# Designing a minibinder against dephospho-CoA kinase

The target is dephospho-CoA kinase from Planctomycetota.

Target sequence: MATSKPLVIGVLGGIASGKSYVSQRFAEQGAVVLDADRAGHQTLAEPTIQNILRRRWGDRVFNDDGTVDRKAVAAIVFAPQGADELTFLEQTTHPRIGERLQQQIDQLADQANGEAPAALVLDAPVMLKAGWDRLCDYLVFVDAPPNVRLARALQRGWTAEEFSRRELTQESTGTKRERADYVIDNGGSEQHTQQQVIDFWRRHVAPSPSPHQP

Starting binder: MSDDREDIYDRFENAFEEYVEELRRSGASEEEIERLRSRFRSGFSPWFADPDSISVSEFISFFKP

In silico complex, binder last:
């Protein structure tokens, strides 16, 4: 009997909203958390990708052991005149990272003995820019009230001015919330957050096989 | 991602926005700023997501002339 494909949940959130905390709550339900950072590092290790980078920038962006020197790449692409170089890097790597993420999804879906997870979680900083939201079945925005997010930021050593400056850039947070299919309130108790994850899970990931008609 | 990793990403973004405000005061156009923001957002792609190898101040310095 064929197993159903895992539901892919993309996680978005604003400053100090607690995306990692929510992702862990999904993992406690049985989700596997995909790691786009690891997929990116693996992409930079591919000989084909490395050959493309070497042709563009030469040996100066490689360490003595042949790995990519990420600081050297950063110095090129983030320089004031580096916009074309950043575009080149993105066009070279983002599609391949997306392919690796899809391959991870497919491999997890194909696990033997019905061991495939019911859901996967994708949490990536550039998800919308890179178009990896297209890998997701649902996008979840992790929200918390500004006073809660401020308190969390202060505990981590931010000043109130740093938080206020970021809070005023509503377009970034607003864009993420607007793209989401579902909102999890992470501004209250841990039990409240966990219950919302459980409720999402029951509705969308592992709905009961109708003890009555659907 | 852990809460510590999420906080590090947020600190990079906040430091970048401080630099953006400095540039605006120095006369940068909004188009120049948006191009810079696009470059910054790519900087937190998976291959820059190891903050232990690039400090916040070192990362921001890459954007300066």

All structures here are computed models, so every effect on binding is a prediction rather than a measurement.

Design 1. Summary for W47L with K64R: a predicted improvement. On the binder's second helix, Leu47 keeps the tryptophan's contacts with target Gly40, Leu44, Leu89 and the Arg70 backbone, giving up the packing against Arg70 but reaching Thr93. A smaller hydrophobic side chain may fit this patch more easily. Lys64 only grazes target Pro80 and Arg64 has no lasting contact, so position 47 is the likelier cause. This becomes the template, the best design so far, on which the next swaps are made.

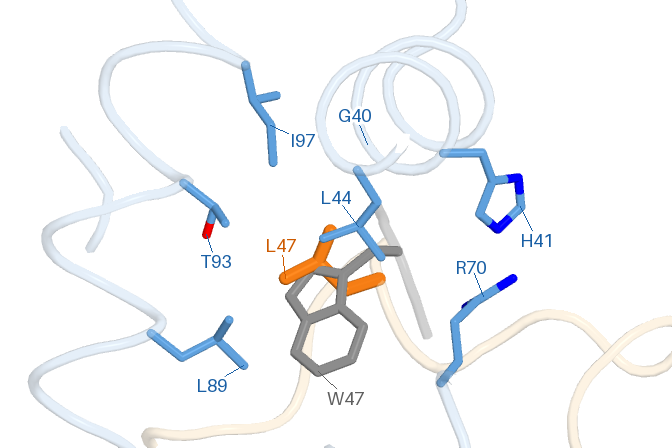
W47L beside target Leu44, Arg70, Leu89 and Thr93, with the old side chain gray, the new one orange and target residues blue. These views use one predicted model apiece and draw its polar contacts as dashes; the description keeps to bonds found in a majority of the models.

Design 2. The E18W, E21Q, R41H variant, set against the template, is a weaker predicted binder. In the template, Glu18 and Glu21 on the first helix both meet target Arg165, Glu18 through a salt bridge, while Arg41 hardly reaches the target. The variant cannot be placed reliably. Removing both acids beside an arginine is a plausible cause, but the swaps are not separated.

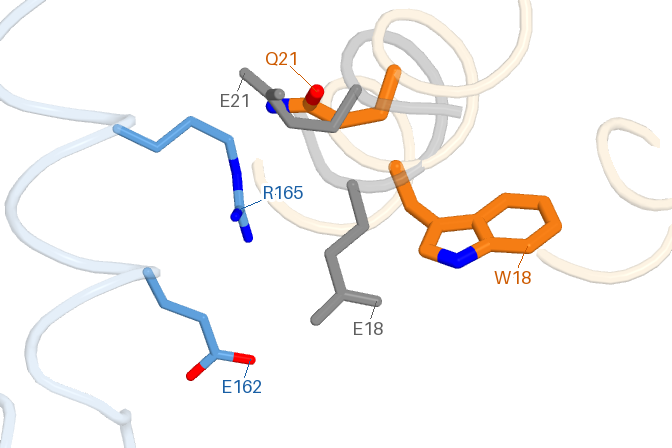
E18W and E21Q near target Glu162 and Arg165, with the variant laid onto the template's pose.

Design 3. When introduced into this binder, E18D and P46F improve predicted binding. Asp18 keeps the bridge to target Arg165 and, being shorter, no longer sits close to the like-charged Glu162. Pro46 lies against target Ala36, Asp37 and Pro125, whereas Phe46 reaches the largely hydrophobic patch of Leu44, Leu89, Thr93 and Ile97, taking over Leu44 and Thr93 from the binder's Leu47. Either change could help, and both enter the template.

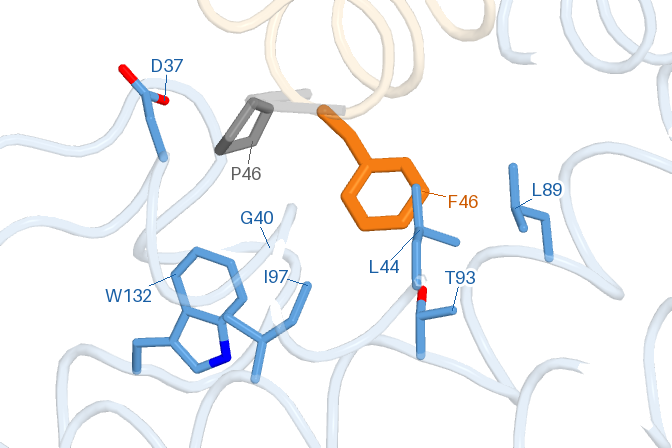
P46F among target Leu44, Leu89, Thr93 and Ile97.

Design 4. Once E58L, F59R and F63Y are introduced, the binder is predicted to be far weaker. All three lie on the third helix, where Glu58 pairs with target Lys71, and Phe59 and Phe63 rest against target Phe78. The variant has no dependable placement. Losing a salt bridge and putting a charge into an aromatic cluster could each be costly.

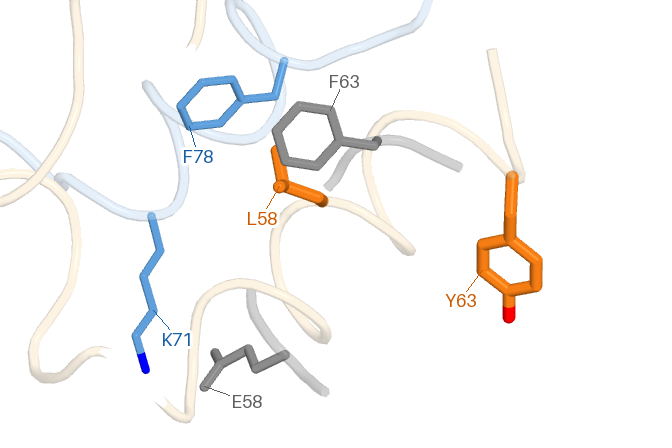
E58L and F63Y near target Lys71 and Phe78, with the variant laid onto the template's pose.

Design 5. The D7F, E13W, F63Y variant's predicted affinity decreases. Phe7 and Trp13 still lie against target Arg156 and Arg166 respectively, but cannot form the salt bridges that the acids did. The binder's Glu6 also loses its hydrogen bond to the target Lys19 backbone. Tyr63 keeps the contact with target Phe78, so the lost charge pairs are the more natural explanation.

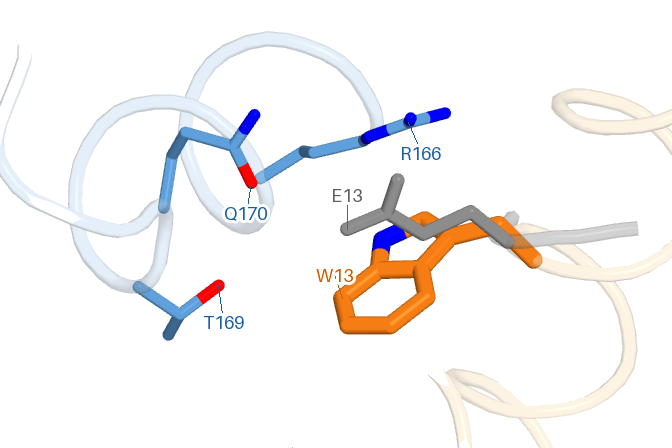
E13W beside target Arg166, Thr169 and Gln170.

Design 6. Summary for D4K, R39Y and F59E: a large predicted setback. In the template, Asp4 hydrogen-bonds to target Ser20, Arg39 bonds to the backbone of target Val77 and Ala79 while lying along Ala83 and Leu86, and Phe59 meets target Phe78. No convincing complex emerges. Tyrosine cannot reproduce arginine's several hydrogen-bond donors, and glutamate is a poor partner for an aromatic ring, but the blame cannot be divided.

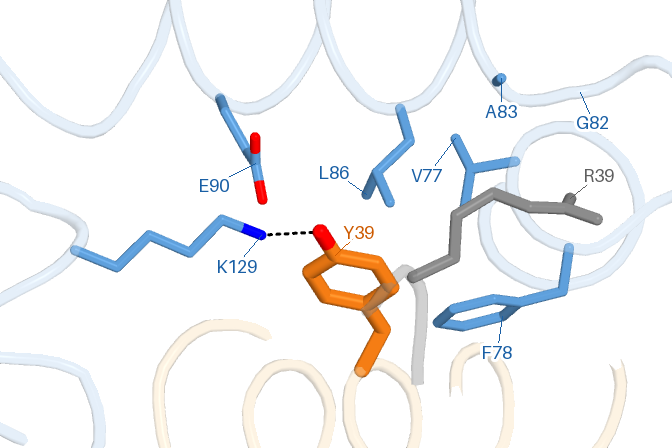
R39Y near target Val77, Phe78, Ala83 and Leu86.

Design 7. The R37L variant is modelled as a weaker binder than the template. The binder's Arg37, on the second helix, only brushes target Thr169, and leucine finds no stable partner. Elsewhere, the binder's Glu6 and Ser42 lose hydrogen bonds to target Lys19 and Lys129, while Phe62 gains one to Ala79. The local contacts do not explain the loss, which may be indirect.

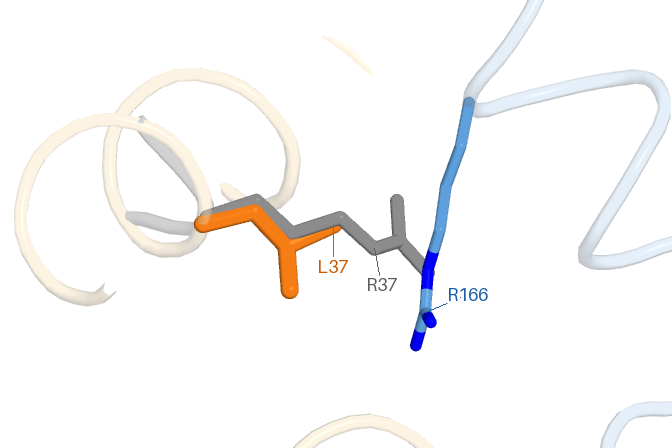
R37L near target Arg166, with the old binder laid onto the new pose.

Design 8. Introduced together, N14D and F63Y severely impair predicted binding. In the template, Asn14 on the first helix sits against target Trp158, and Phe63 against target Phe78. The variant's position is too uncertain to read contacts from. Tyr63 kept its contact in design 5, so the hydroxyl alone is no obvious explanation, and the cause stays open.

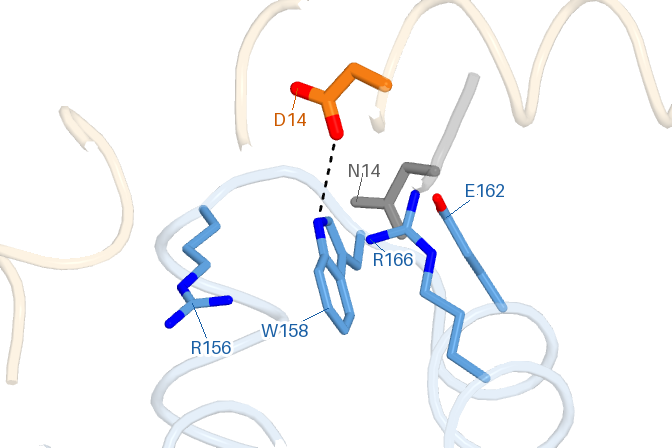
N14D near target Arg156, Trp158, Glu162 and Arg166.

Design 9. With R5S, N14D and R37I in place, the binder becomes weaker in the model. Ser5 cannot keep the arginine's salt bridge to target Asp37, and Ile37 stays marginal. The pose shifts: Asp14 leaves target Trp158 to pair with Arg156, the binder's Asp7 loses its own bridge to that arginine, and Glu17 gains one to target Arg166. The new pairs apparently fail to make up for what is lost.

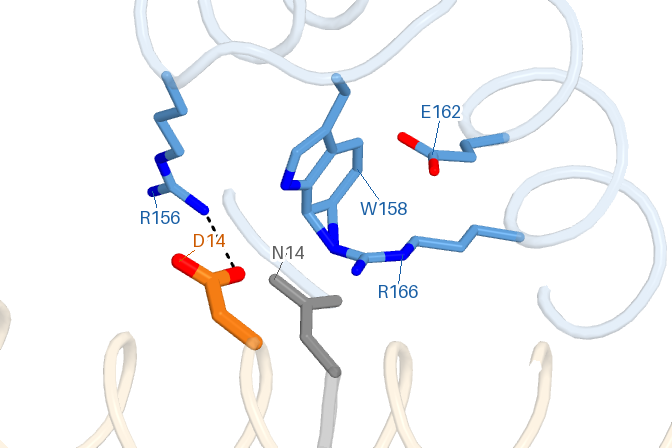
N14D with target Arg156, Trp158, Glu162 and Arg166.

Design 10. The R41Q, S42H variant's predicted affinity is about maintained. On the second helix, position 41 trades a salt bridge with target Glu171 for a hydrogen bond to Lys129. His42 touches target Glu90 and Lys129 but lacks the serine's hydrogen bonds to them. This charged region seems to accept more than one polar arrangement. The template stays as it is.

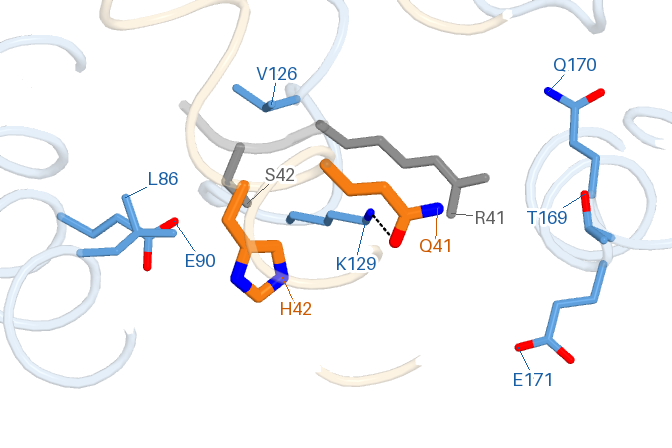
R41Q and S42H near target Glu90, Lys129 and Glu171.

Design 11. Summary for D7S, R39E and F63M: a large predicted setback. The swaps remove Asp7's bridge to target Arg156, Arg39's hydrogen-bond donors for the target Val77 and Ala79 backbone, and an aromatic partner of target Phe78. The model cannot settle on a binding mode. Both designs that replace Arg39 fare very poorly, which suggests that it matters, though each carries other swaps.

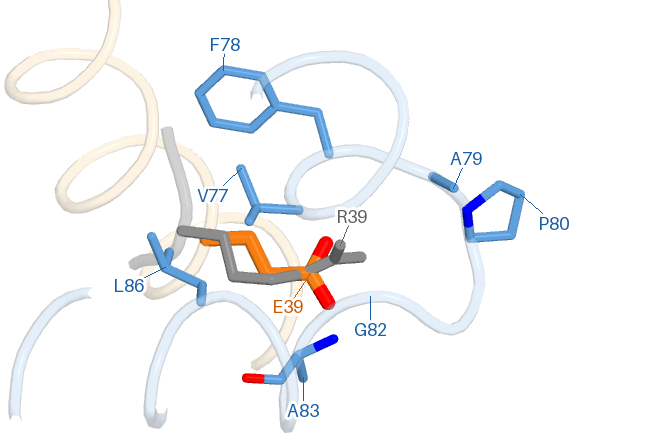
R39E near target Val77, Ala79, Ala83 and Leu86, with the variant laid onto the template's pose.

Design 12. The D10F variant, compared with the template, is a stronger predicted binder. Asp10, on the first helix, bridges target Arg156 and Arg166 and touches Trp158. Phe10 gives up both bridges and lies against Trp158, Glu162 and Arg166, while the binder's Asp3 and Asn14 gain backbone hydrogen bonds with target Arg156 and Arg165. Covering the tryptophan and the arginine's flank with a ring is apparently worth more here than charge pairing. Phe10 joins the template.

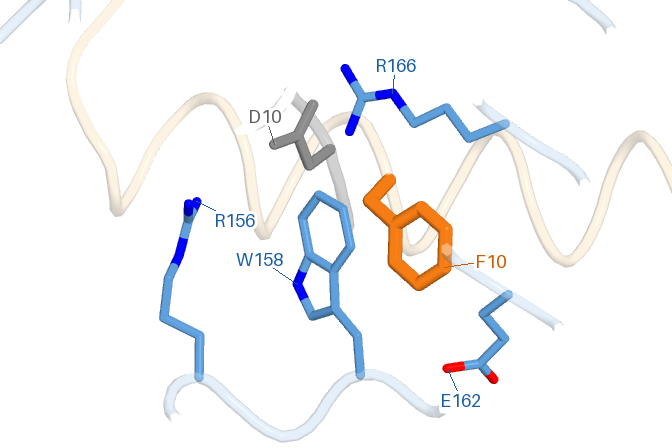
D10F among target Arg156, Trp158, Glu162 and Arg166.

Design 13. When introduced into this binder, E6K greatly impairs predicted binding. Glu6, on the first helix, hydrogen-bonds to the target Ala16 backbone and pairs with Arg156. Lys6 finds target Ser20 and Asp123 instead, but comes close to the like-charged Lys19, and the backbone bonds gained in design 12 disappear. This basic pocket seems to need an acid, even when a lysine can make a salt bridge of its own.

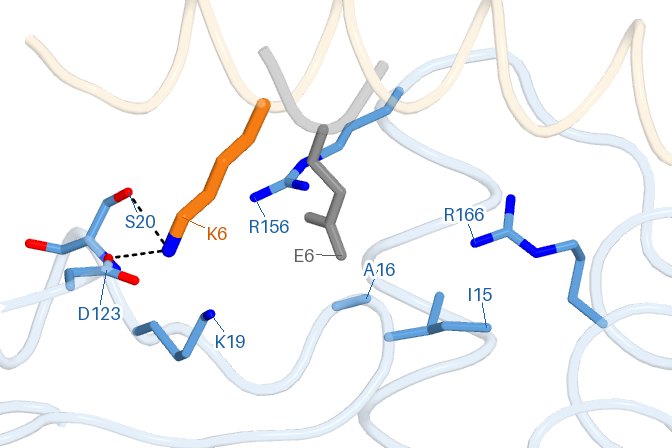
E6K near target Ala16, Lys19, Ser20, Asp123 and Arg156.

Design 14. Once N14D and E21D are introduced, the binder is predicted to be neither tighter nor weaker. Asp14 gives up the asparagine's hydrogen bonds with target Arg165 and bridges to Arg166, at the price of sitting near Glu162. The binder's Glu13 leaves Arg166 for target Thr169, so one acid essentially replaces another. Position 21 has no persistent contact either way, and neither swap is kept.

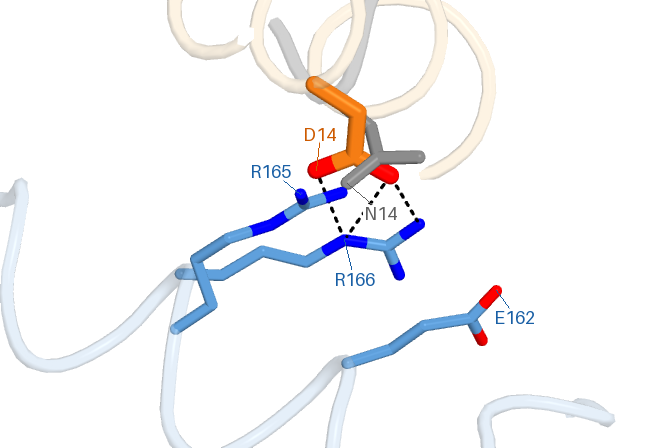
N14D beside target Glu162, Arg165 and Arg166.

Design 15. The L47F variant's predicted affinity decreases. Phe47 still meets target Ala74 and Phe78, but loses Val73 and the backbone hydrogen bond with Arg70. Its neighbor Phe46 also loses target Thr93 and Ile97. The ring probably crowds Phe46 out of its patch, consistent with leucine doing better than tryptophan in design 1.

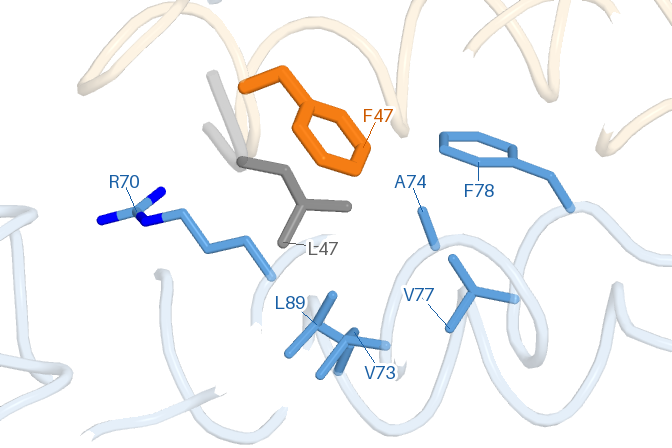
L47F among target Arg70, Val73, Ala74 and Phe78.

Design 16. Summary for E13A with E17M: a predicted setback. On the first helix, Ala13 still touches target Arg166 but forfeits the salt bridge, while Met17 extends from target Arg165 to Leu168 and Thr169. The binder's Tyr9 gains hydrogen bonds, but Asp3 and Asn14 lose their backbone bonds with the target. As in design 5, leaving Arg166 without this acid is a likely cost.

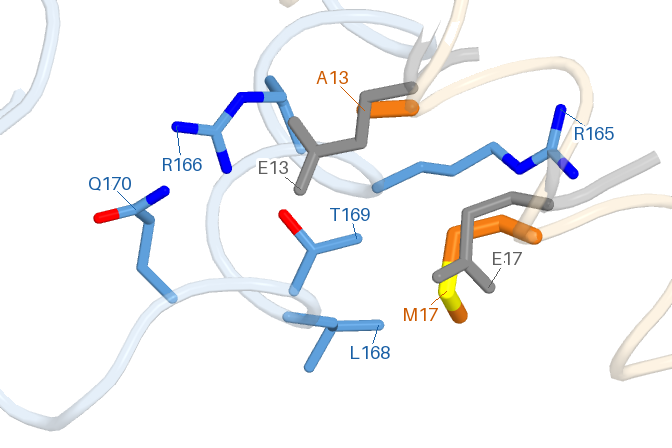
E13A and E17M near target Arg165, Arg166, Leu168 and Thr169.

Design 17. The N14D, E17M variant is predicted to bind about as well as the template. Asp14 again takes over target Arg166 from Glu13 and sits near Glu162, this time keeping the backbone bond with Arg165. Position 17 moves from target Arg165 to Thr169. Methionine is tolerated here, which points toward E13A as the trouble in design 16. The template is unchanged.

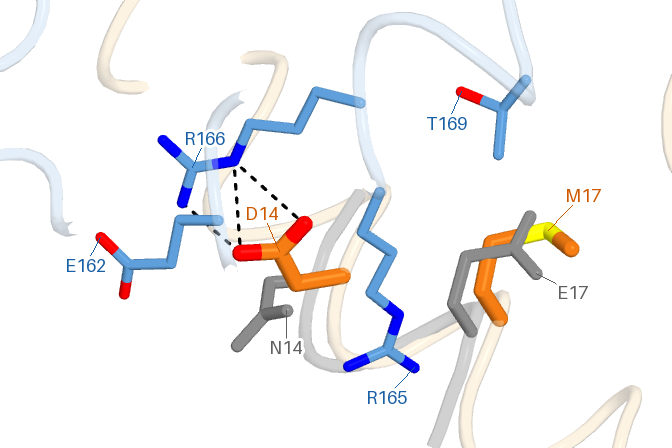
N14D and E17M near target Glu162, Arg165, Arg166 and Thr169.

Design 18. Introduced together, N14D, S38E and A49P improve predicted binding. Asp14 behaves much as in design 17. On the second helix, Glu38 turns the serine's glancing contact with target Lys129 into a salt bridge. In the following loop, Ala49 touches target His41, whereas Pro49 lies against Asp37 and Arg70 and may stiffen the backbone. Since Asp14 appeared in two neutral designs, the gain probably comes from Glu38, Pro49 or both. All three are kept.

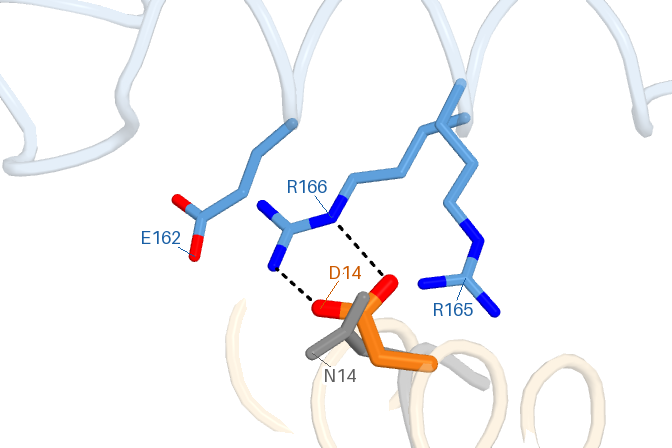
N14D with target Glu162, Arg165 and Arg166.

Design 18 is the best overall and is predicted to bind far better than the start, with a confidently modelled interface. It carries D10F, N14D, E18D, S38E, P46F, W47L, A49P and K64R.

Final binder: MSDDREDIYFRFEDAFEDYVEELRRSGASEEEIERLRERFRSGFSFLFPDPDSISVSEFISFFRP

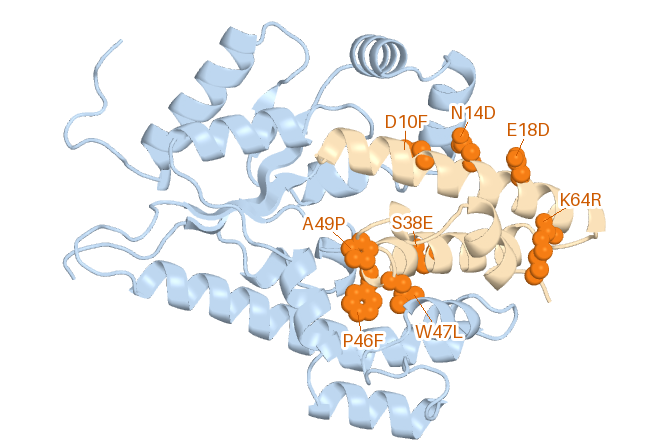
The final complex, with the target pale blue, the binder pale orange and the side chains that differ from the start as orange spheres.

The predictions favor an acidic first helix with an aromatic anchor. Binder Glu6 and Asp7 pair with target Arg156, Asp18 with Arg165, and an acid at 13 or 14 with Arg166. Phe10 covers target Trp158, and Arg5 pairs with target Asp37.

On the second helix, they favor a large hydrophobic ring at 46 for target Leu44, Leu89, Thr93 and Ile97, with the smaller leucine beside it at 47. Arg39 supplies hydrogen bonds to the target backbone around Val77 and Ala79. The best model also has Glu38 against target Lys129 and Pro49 against Asp37 and Arg70, while positions 41 and 42 accept other polar residues. On the third helix, Phe59, Phe62 and Phe63 gather around target Phe78, and Glu58 pairs with Lys71.

The clearest things to avoid, each tested alone, are a positive charge at 6, an aromatic ring at 47 and leucine in place of the binder's Arg37. Removing the acids at 7 or 13, replacing Arg39 or charging position 59 also looks unfavorable in the predictions, though that evidence comes only from combined swaps.